# Substitutions in an antibody Fv designed against a bacterial acylphosphatase

Target acylphosphatase: MTTAIHCLVRGQVQGVGYRAWCQGEAVTRGLSGWVRNRQSGDVETVLAGPSDIVNEMLAALWSGPAGASVSAVEGTPTEERPRGDFHVRPTV

Starting Fv: VH: QVQLVQSGAEVKKPGASVKVSCKASGYTFTGFMMHWVRQAPGQGLEWMGRIITKKGNPKYAPRLQDRVTMTRDTSTSTVYMELSSLRSEDTAVYYCARLTYFGNSYWGQGTTVTVSS VL: DVVMTQSPLSLPVTLGQPASISCKSSQSLSFSGGSASLNWFQQRPGQSPRRLIYWASYRASGVPDRFSGSGSGTDFTLKISRVEAEDVGVYYCMQNSQEPFTFGQGTRLEIK

Predicted structure:
């Protein structure tokens, strides 16, 4: 089963290496998608892959890298179907 | 098959502490958070907190923050919830639960903790 | 904290008839205005809770299709199209948009 989830991560999550950490964790798990900063201060990510692996990654987002302080992770299904690699995208 | 098996019922006096265990099997233990939820007799469900099993960092409900401690042992795939300074209103069934964003939830069988003088 | 308010708290239903349970949140649970971080759980007498619905409207695996969820923002509904005897129990909504996660008070469904 393959799932694609759009997530917003809130907290002290920018300027702490979150995007690089997220990309590394996603690549290790074989997930497709992307991660970026939002001007709001949030981190935004799309995770696509097998359902159990995506659920594992969602749980991992609550940890983040050592400097992160995550207060919320909001995930919803998306019609986006990223393929191949996992990319860091520009801030919007 | 995901299973969560909890330790047995406890009877405690006010002021004591209780530590409930929850042993997980059938999935990658460090891949998911574990939640604790309690239910006083005839009452609804109350979220107590969760622990990120990979790092061991917990987050507690503010009402319980001063009295609850959650830990885990990755070598035995077991989480623990300890509640101190017990009061009669802490009498409840205590559940561990694996709650993901989507799909099925998995719950332990519940552990009855009775606080009486 | 996000307060979850269910109604009714007690719901006697005739076997075979529909049932409807409302859940209202004190804050919006929708991300981007789409799916919401809203769950419905069933607790049969003497049993642990079981998730029926996630993201407001998605049925968990093995849940009969007579159960459906709907709603967005702050207003959510669980419907049972035809109540069966095994549906007796307490139903809880829960938000997992932000910590602390919070449940509604529960709706006790009974066959009258």
């Amino acid at each position: 089963m393959t799932t694609a989830i759009h997530c917003l991560v809130r907290g002290q999550v920018q300027g702490v290496g979150y995007r690089a950490w997220c990309q590394g964790e996603a690549v290790t798990r074989g997930l497709s998608g992307w991660v970026r900063n939002r001007q709001s201060g949030d981190v935004e990510t799309v995770l696509a892959g097998p359902s159990d692996i995506v659920n594992e990654m969602l749980a991992a987002l609550w940890s983040g890298p050592a400097g992160a302080s995550v207060s919320a992770v909001e995930g919803t299904p998306t019609e986006e179907r990223p393929r191949g690699d996992f990319h860091v995208r520009p801030t919007v | 098959q995901v299973q969560l098996v909890q330790s047995g019922a406890e009877v405690k006096k006010p002021g004591a502490s209780v530590k409930v265990s929850c042993k997980a099997s059938g999935y990658t233990f460090t891949g998911f958070m574990m939640h604790w939820v309690r239910q006083a007799p005839g009452q609804g469900l109350e979220w107590m907190g969760r622990i990120i099993t990979k790092k061991g960092n917990p987050k507690y409900a503010p009402r319980l923050q001063d009295r609850v401690t959650m830990t885990r042992d990755t070598s035995t795939s077991t989480v623990y919830m300890e509640l101190s300074s017990l009061r009669s209103e802490d009498t409840a069934v205590y559940y561990c639960a694996r709650l993901t964003y989507f799909g099925n939830s998995y719950w332990g069988q519940g552990t009855t903790v009775t606080v009486s003088s | 904290d996000v307060v979850m308010t269910q109604s009714p708290l007690s719901l006697p239903v005739t076997l075979g008839q529909p049932a409807s349970i409302s859940c209202k949140s004190s804050q919006s649970l929708s991300f981007s205005g789409g799916s919401a971080s809203l769950n419905w759980f069933q607790q049969r007498p003497g049993q642990s809770p079981r998730r029926l619905i996630y993201w407001a409207s998605y049925r968990a695996s093995g849940v009969p299709d007579r159960f459906s969820g709907s709603g967005s923002g702050t207003d959510f509904t669980l419907k049972i199209s035809r109540v069966e005897a095994e549906d007796v129990g307490v139903y809880y909504c829960m938000q997992n948009s932000q910590e602390p996660f919070t449940f509604g008070q529960g709706t006790r469904l009974e066959i009258k």

The site spanned a target helix (S51 to S63) and neighbouring strands (T3 to R10 and V70 to P77). The heavy chain mainly covered the helix, and the light chain lay mostly over the strands. Binder residues carry the prefix H: or L: and are numbered sequentially along each chain; target residues have no prefix. All structures and binding outcomes were predicted by a model, not measured.

## Trial 1: L:S35Y

The CDR-L1 substitution L:S35Y reduced predicted binding relative to the starting design. The serine had rested against T76 and P77. With tyrosine, the Fv could not be placed reliably, so no new contacts could be read. The starting design remained the running best.

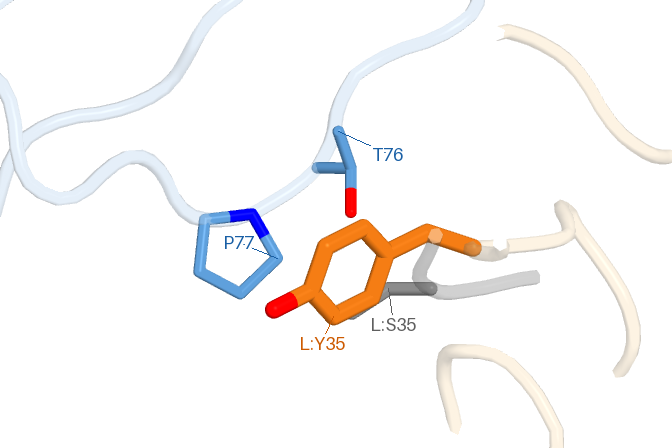
L:S35Y is shown near T76 and P77, with the old side chain in gray, the new one in orange and target residues in blue. Each close-up shows one of several predicted models, with close polar atoms joined by dashes; the text counts only contacts that most of the models share.

## Trial 2: L:S37F

Predicted binding was reduced by L:S37F, also in CDR-L1. The serine had only grazed G75, and the variant gave no dependable model of the complex. A large ring may have been hard to accommodate, and the serine was kept.

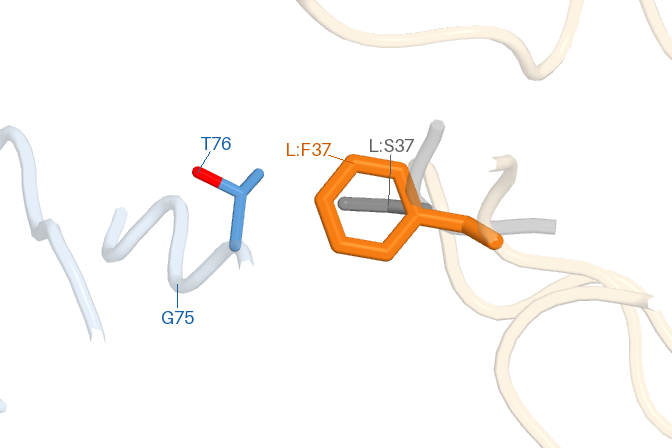
L:S37F is shown with target residues G75 and T76.

## Trial 3: H:F32Y and L:Q98R

Together, H:F32Y and L:Q98R improved predicted binding. In CDR-H1, the tyrosine lay against E56 as the phenylalanine had. In CDR-L3, the glutamine had made no steady contact, whereas the arginine reached A72 and formed a salt bridge with E74, despite the positive charge of R10 nearby. Elsewhere, H:K55 gained a hydrogen bond to S63 and the L:S35 backbone gained one to T76, while L:W55 lost its bond to the G75 backbone.

The arginine made the more visible change, but neither substitution was tested alone. Both were carried into the new running best.

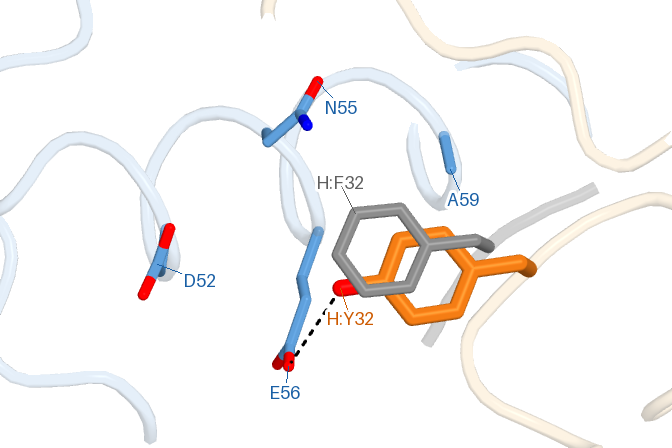
H:F32Y is shown with target residues D52, N55, E56 and A59.

## Trial 4: L:R98Q and L:E99G

The CDR-L3 pair L:R98Q and L:E99G greatly reduced predicted binding and was discarded. Returning to glutamine removed the E74 salt bridge. L:E99 had packed against W62 and shared a backbone-to-backbone hydrogen bond with S71, but glycine only brushed both. H:K55 also lost its contacts with S63 and G64. Glycine may have loosened the loop, although the two effects could not be separated.

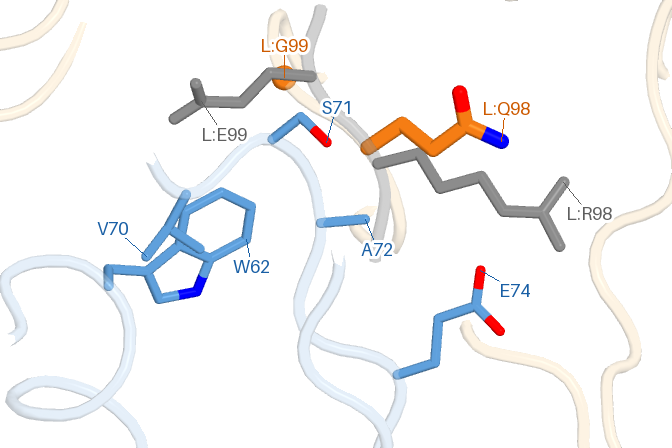
L:R98Q and L:E99G are shown with target residues W62, V70, S71, A72 and E74.

## Trial 5: L:F31Y

With L:F31Y in CDR-L1, predicted binding was reduced. The phenylalanine had covered H6, C7, L8 and E74. The tyrosine hydrogen-bonded to the side chain and backbone of H6 and reached T76, but left C7. The new bonds may not have repaid the cost of removing water from the hydroxyl, and phenylalanine was retained.

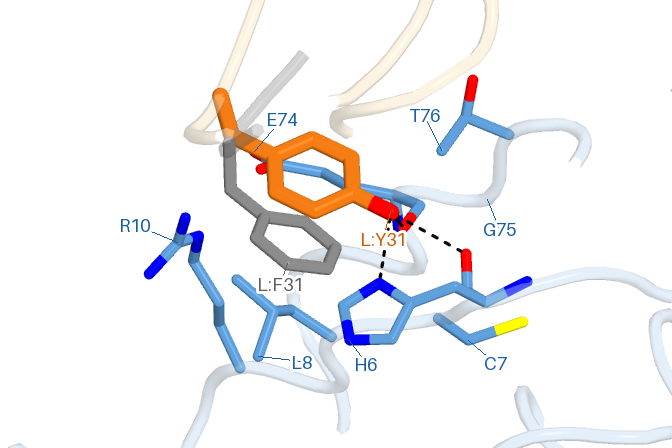
L:F31Y is shown with target residues H6, C7, L8, R10, E74, G75 and T76.

## Trial 6: L:N96V

L:N96V in CDR-L3 reduced predicted binding and was not kept. Asparagine and valine both made only marginal contact with W62 and V73, so the direct contacts did not explain the result. A branched side chain may have altered the shape of the loop.

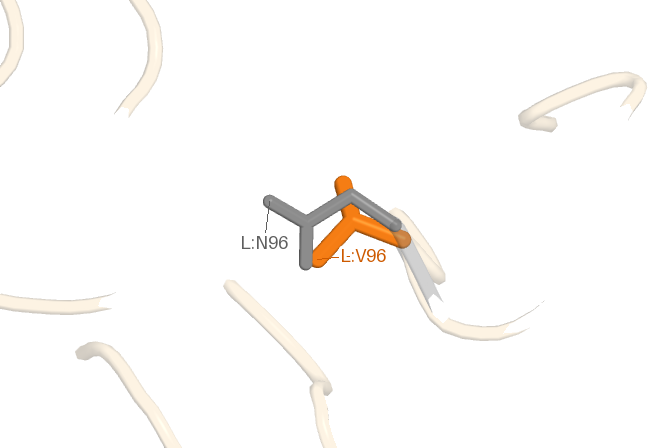
L:N96V is shown with no target residue close enough to be drawn.

## Trial 7: L:R98Y

L:R98Y left predicted binding essentially unchanged. The tyrosine gave up the E74 salt bridge but stayed against A72 and replaced the like-charge approach to R10 with a hydrogen bond. These effects may have balanced, suggesting that the salt bridge was not essential. The running best kept its arginine.

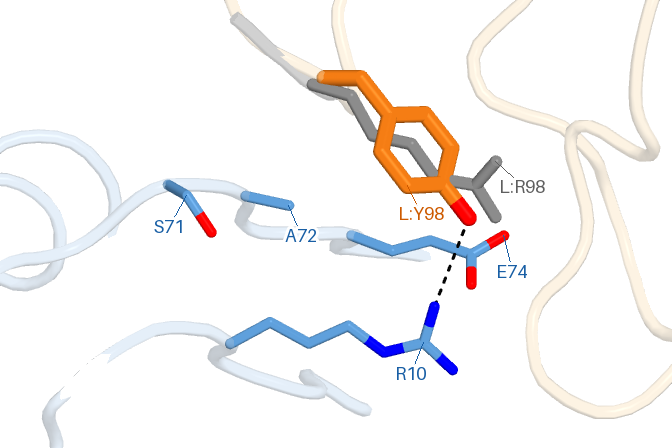
L:R98Y is shown with target residues R10, S71, A72 and E74.

## Trial 8: H:F102N

Predicted binding was sharply reduced by H:F102N in CDR-H3. The ring had sat between strand and helix, against T3, S51, V54, N55 and L58, with its backbone hydrogen-bonded to N55. The asparagine variant had no reliable binding orientation and was dropped. A small polar side chain probably could not replace the nonpolar packing on V54 and L58.

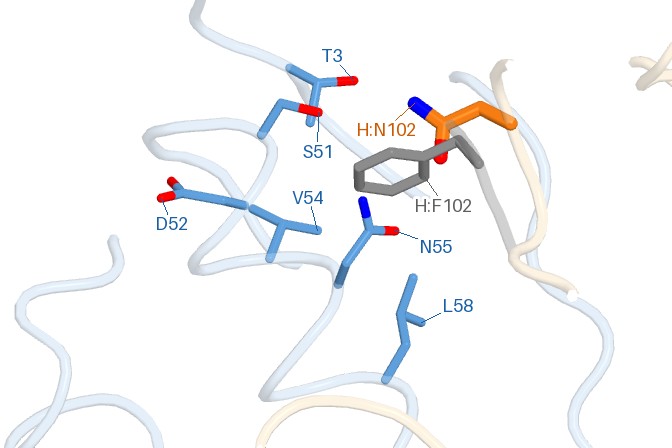
H:F102N is shown with target residues T3, S51, D52, V54, N55 and L58.

## Trial 9: L:R98N and L:E99I

Combining L:R98N with L:E99I greatly reduced predicted binding. The shorter asparagine scarcely reached E74, and the isoleucine kept the packing on W62 but lost the backbone hydrogen bond with S71. That bond had also disappeared in trial 4, hinting that it mattered, though both trials changed L:R98 as well. Neither substitution was retained.

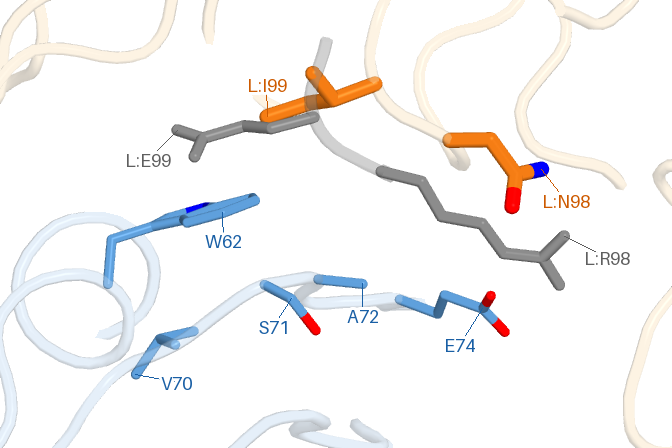
L:R98N and L:E99I are shown with target residues W62, V70, S71, A72 and E74.

## Trial 10: H:M33T

H:M33T in CDR-H1 reduced predicted binding. The methionine had packed against W62, whereas the threonine only skimmed A59. The long, flexible nonpolar side chain was probably better able to reach the helix, and it stayed in the running best.

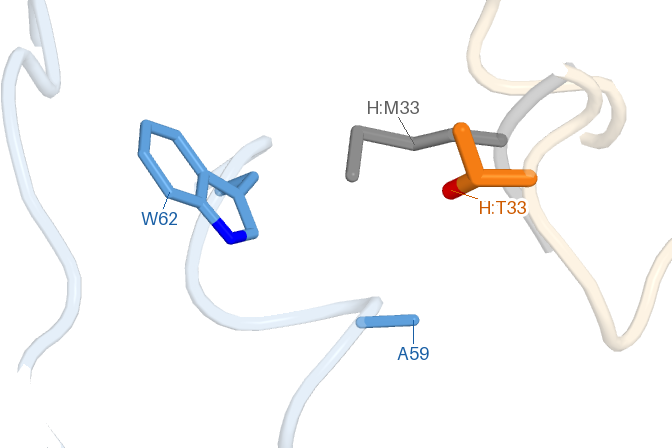
H:M33T is shown with target residues A59 and W62.

## Trial 11: H:I52H

After H:I52H in CDR-H2, predicted binding was strongly reduced. The isoleucine had lain against W62 and S63, and the histidine complex was too uncertain to interpret. A polar, flat ring may have fitted this spot less well than an aliphatic side chain. Isoleucine was kept.

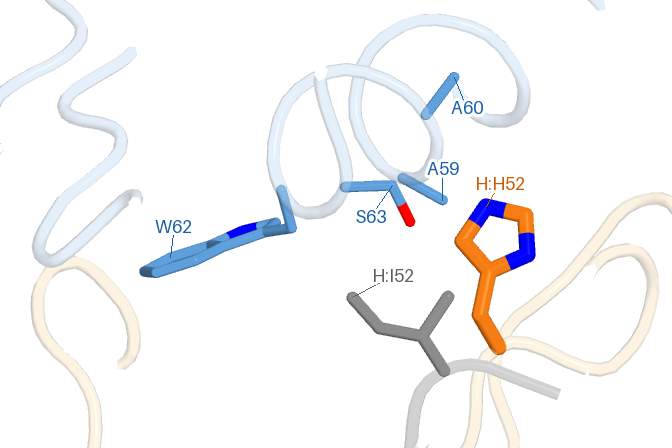
H:I52H is shown with target residues A59, A60, W62 and S63.

## Trial 12: H:R50Y

H:R50Y in CDR-H2 greatly improved predicted binding and joined the running best. Arginine and tyrosine each made only glancing contact with W62. H:M33 gained packing on A59, while packing was lost between H:Y32 and E56, H:K55 and S63, and H:Y101 and V73.

These contacts did not account for so large a gain. Replacing a charge with an aromatic ring may have given W62 a more favorable environment or steadied the neighbouring loops.

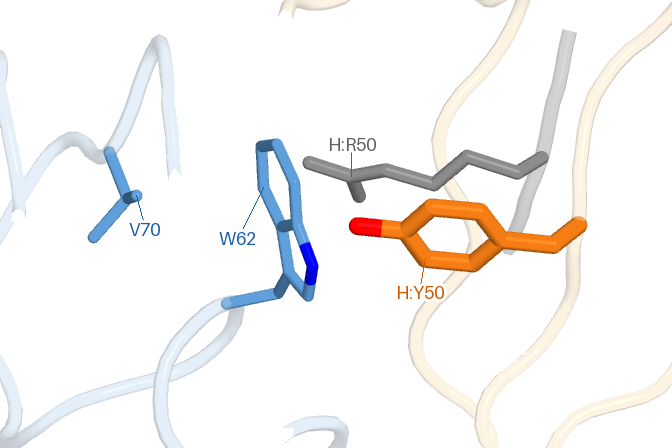
H:R50Y is shown with target residues W62 and V70.

## Trial 13: L:F31N

Against the new running best, L:F31N greatly reduced predicted binding and was rejected. The ring's packing on H6, C7, L8 and E74 gave way to faint contacts with E74, G75 and T76. The Fv shifted, losing backbone hydrogen bonds from H:Y101 to N55, L:S35 to T76 and L:S97 to V73, although other heavy-chain contacts formed. Together with trial 5, this suggested that the strand surface preferred a wholly nonpolar ring.

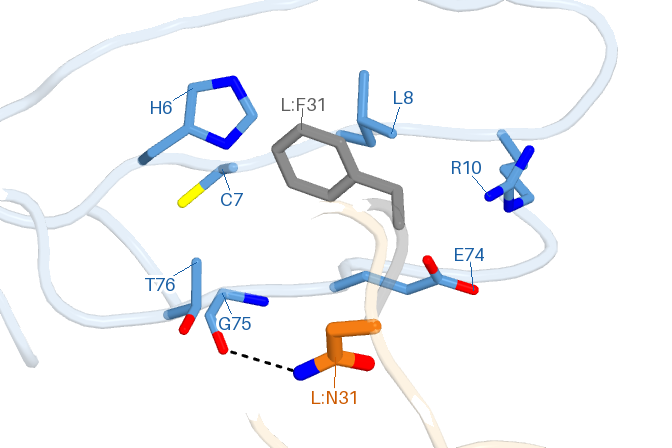
L:F31N is shown with target residues H6, C7, L8, R10, E74, G75 and T76.

## Trial 14: H:G31S and L:S37F

Predicted binding was reduced when H:G31S was paired with L:S37F, and neither was kept. The new CDR-H1 serine packed against E56, which glycine had hardly touched. Unlike in trial 2, the phenylalanine could be placed: a light touch on G75 became packing on I5, L58, V73, E74 and G75. However, H:F102 lost I5 and L:W55 lost G75, so the ring may have competed with existing contacts.

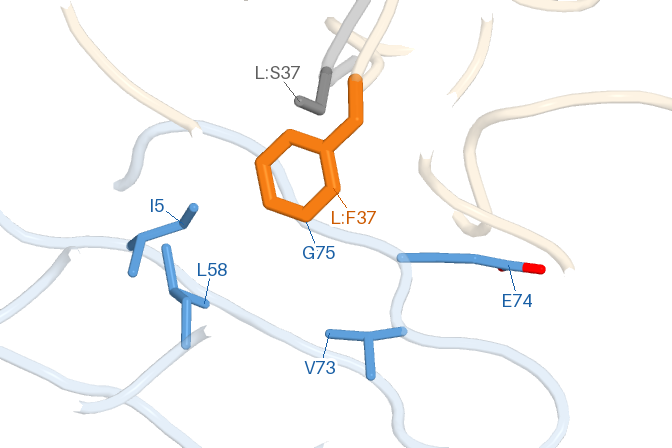
L:S37F is shown with target residues I5, L58, V73, E74 and G75.

## Trial 15: H:G31S and L:S35Y

H:G31S with L:S35Y greatly reduced predicted binding, and the running best stood. H:S31 again met E56. L:Y35 packed against T76 and P77 but lacked the serine's backbone hydrogen bond to T76, and L:F31 lost H6, C7 and L8. The tyrosine may have displaced CDR-L1, which would fit trial 1, but the contribution of H:G31S was never isolated.

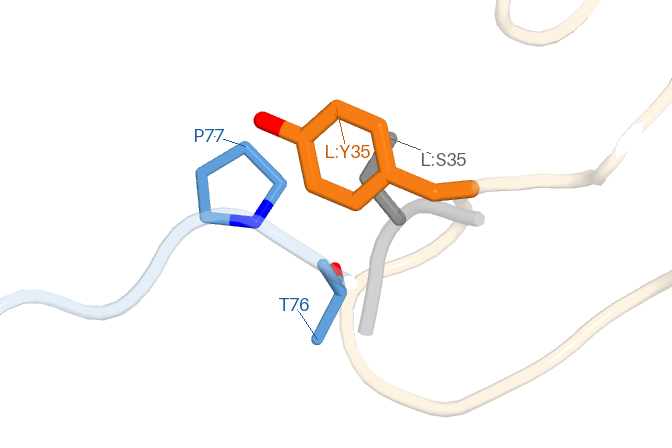
L:S35Y is shown with target residues T76 and P77.

## The design with H:F32Y, H:R50Y and L:Q98R

The best design overall came from trial 12, and its predicted binding was greatly improved over the start.

Final Fv: VH: QVQLVQSGAEVKKPGASVKVSCKASGYTFTGYMMHWVRQAPGQGLEWMGYIITKKGNPKYAPRLQDRVTMTRDTSTSTVYMELSSLRSEDTAVYYCARLTYFGNSYWGQGTTVTVSS VL: DVVMTQSPLSLPVTLGQPASISCKSSQSLSFSGGSASLNWFQQRPGQSPRRLIYWASYRASGVPDRFSGSGSGTDFTLKISRVEAEDVGVYYCMQNSREPFTFGQGTRLEIK

Its interface was modelled with confidence. On the helix, H:M33 met A59, H:T100 met N55 and H:N57 hydrogen-bonded to S63. W62 hydrogen-bonded to H:Y101 and packed against L:E99 and L:F101. On the strands, L:W55 covered I5, G75 and P77, while the backbones of L:S35, L:S97 and L:E99 bonded to T76, V73 and S71, respectively.

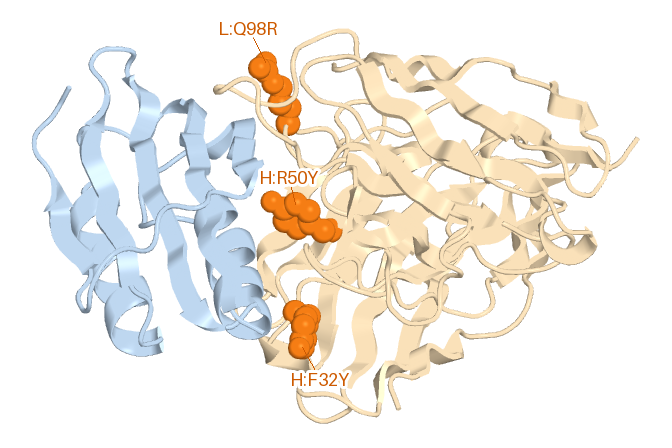
The final complex is shown with the target in pale blue, the binder in pale orange and the side chains changed by H:F32Y, H:R50Y and L:Q98R as orange spheres.

## What the predictions favored

The predictions favored nonpolar aromatic rings at H:F102, between helix and strand, and at L:F31, over H6 to L8. Asparagine at either position was very costly, and even tyrosine was disfavored in place of L:F31. Around W62, they favored nonpolar H:M33 and H:I52 over the polar replacements tried, and H:Y50 over arginine. In CDR-L3, they favored keeping L:E99, with its backbone paired to S71, beside either L:R98 reaching E74 or L:Y98 reaching R10.

The changes to avoid were bulky rings in place of L:S35 or L:S37, valine in place of L:N96, and joint replacement of L:R98 and L:E99 by shorter, uncharged residues. Added contacts did not reliably improve predicted binding, particularly when existing aromatic packing was lost at the same time.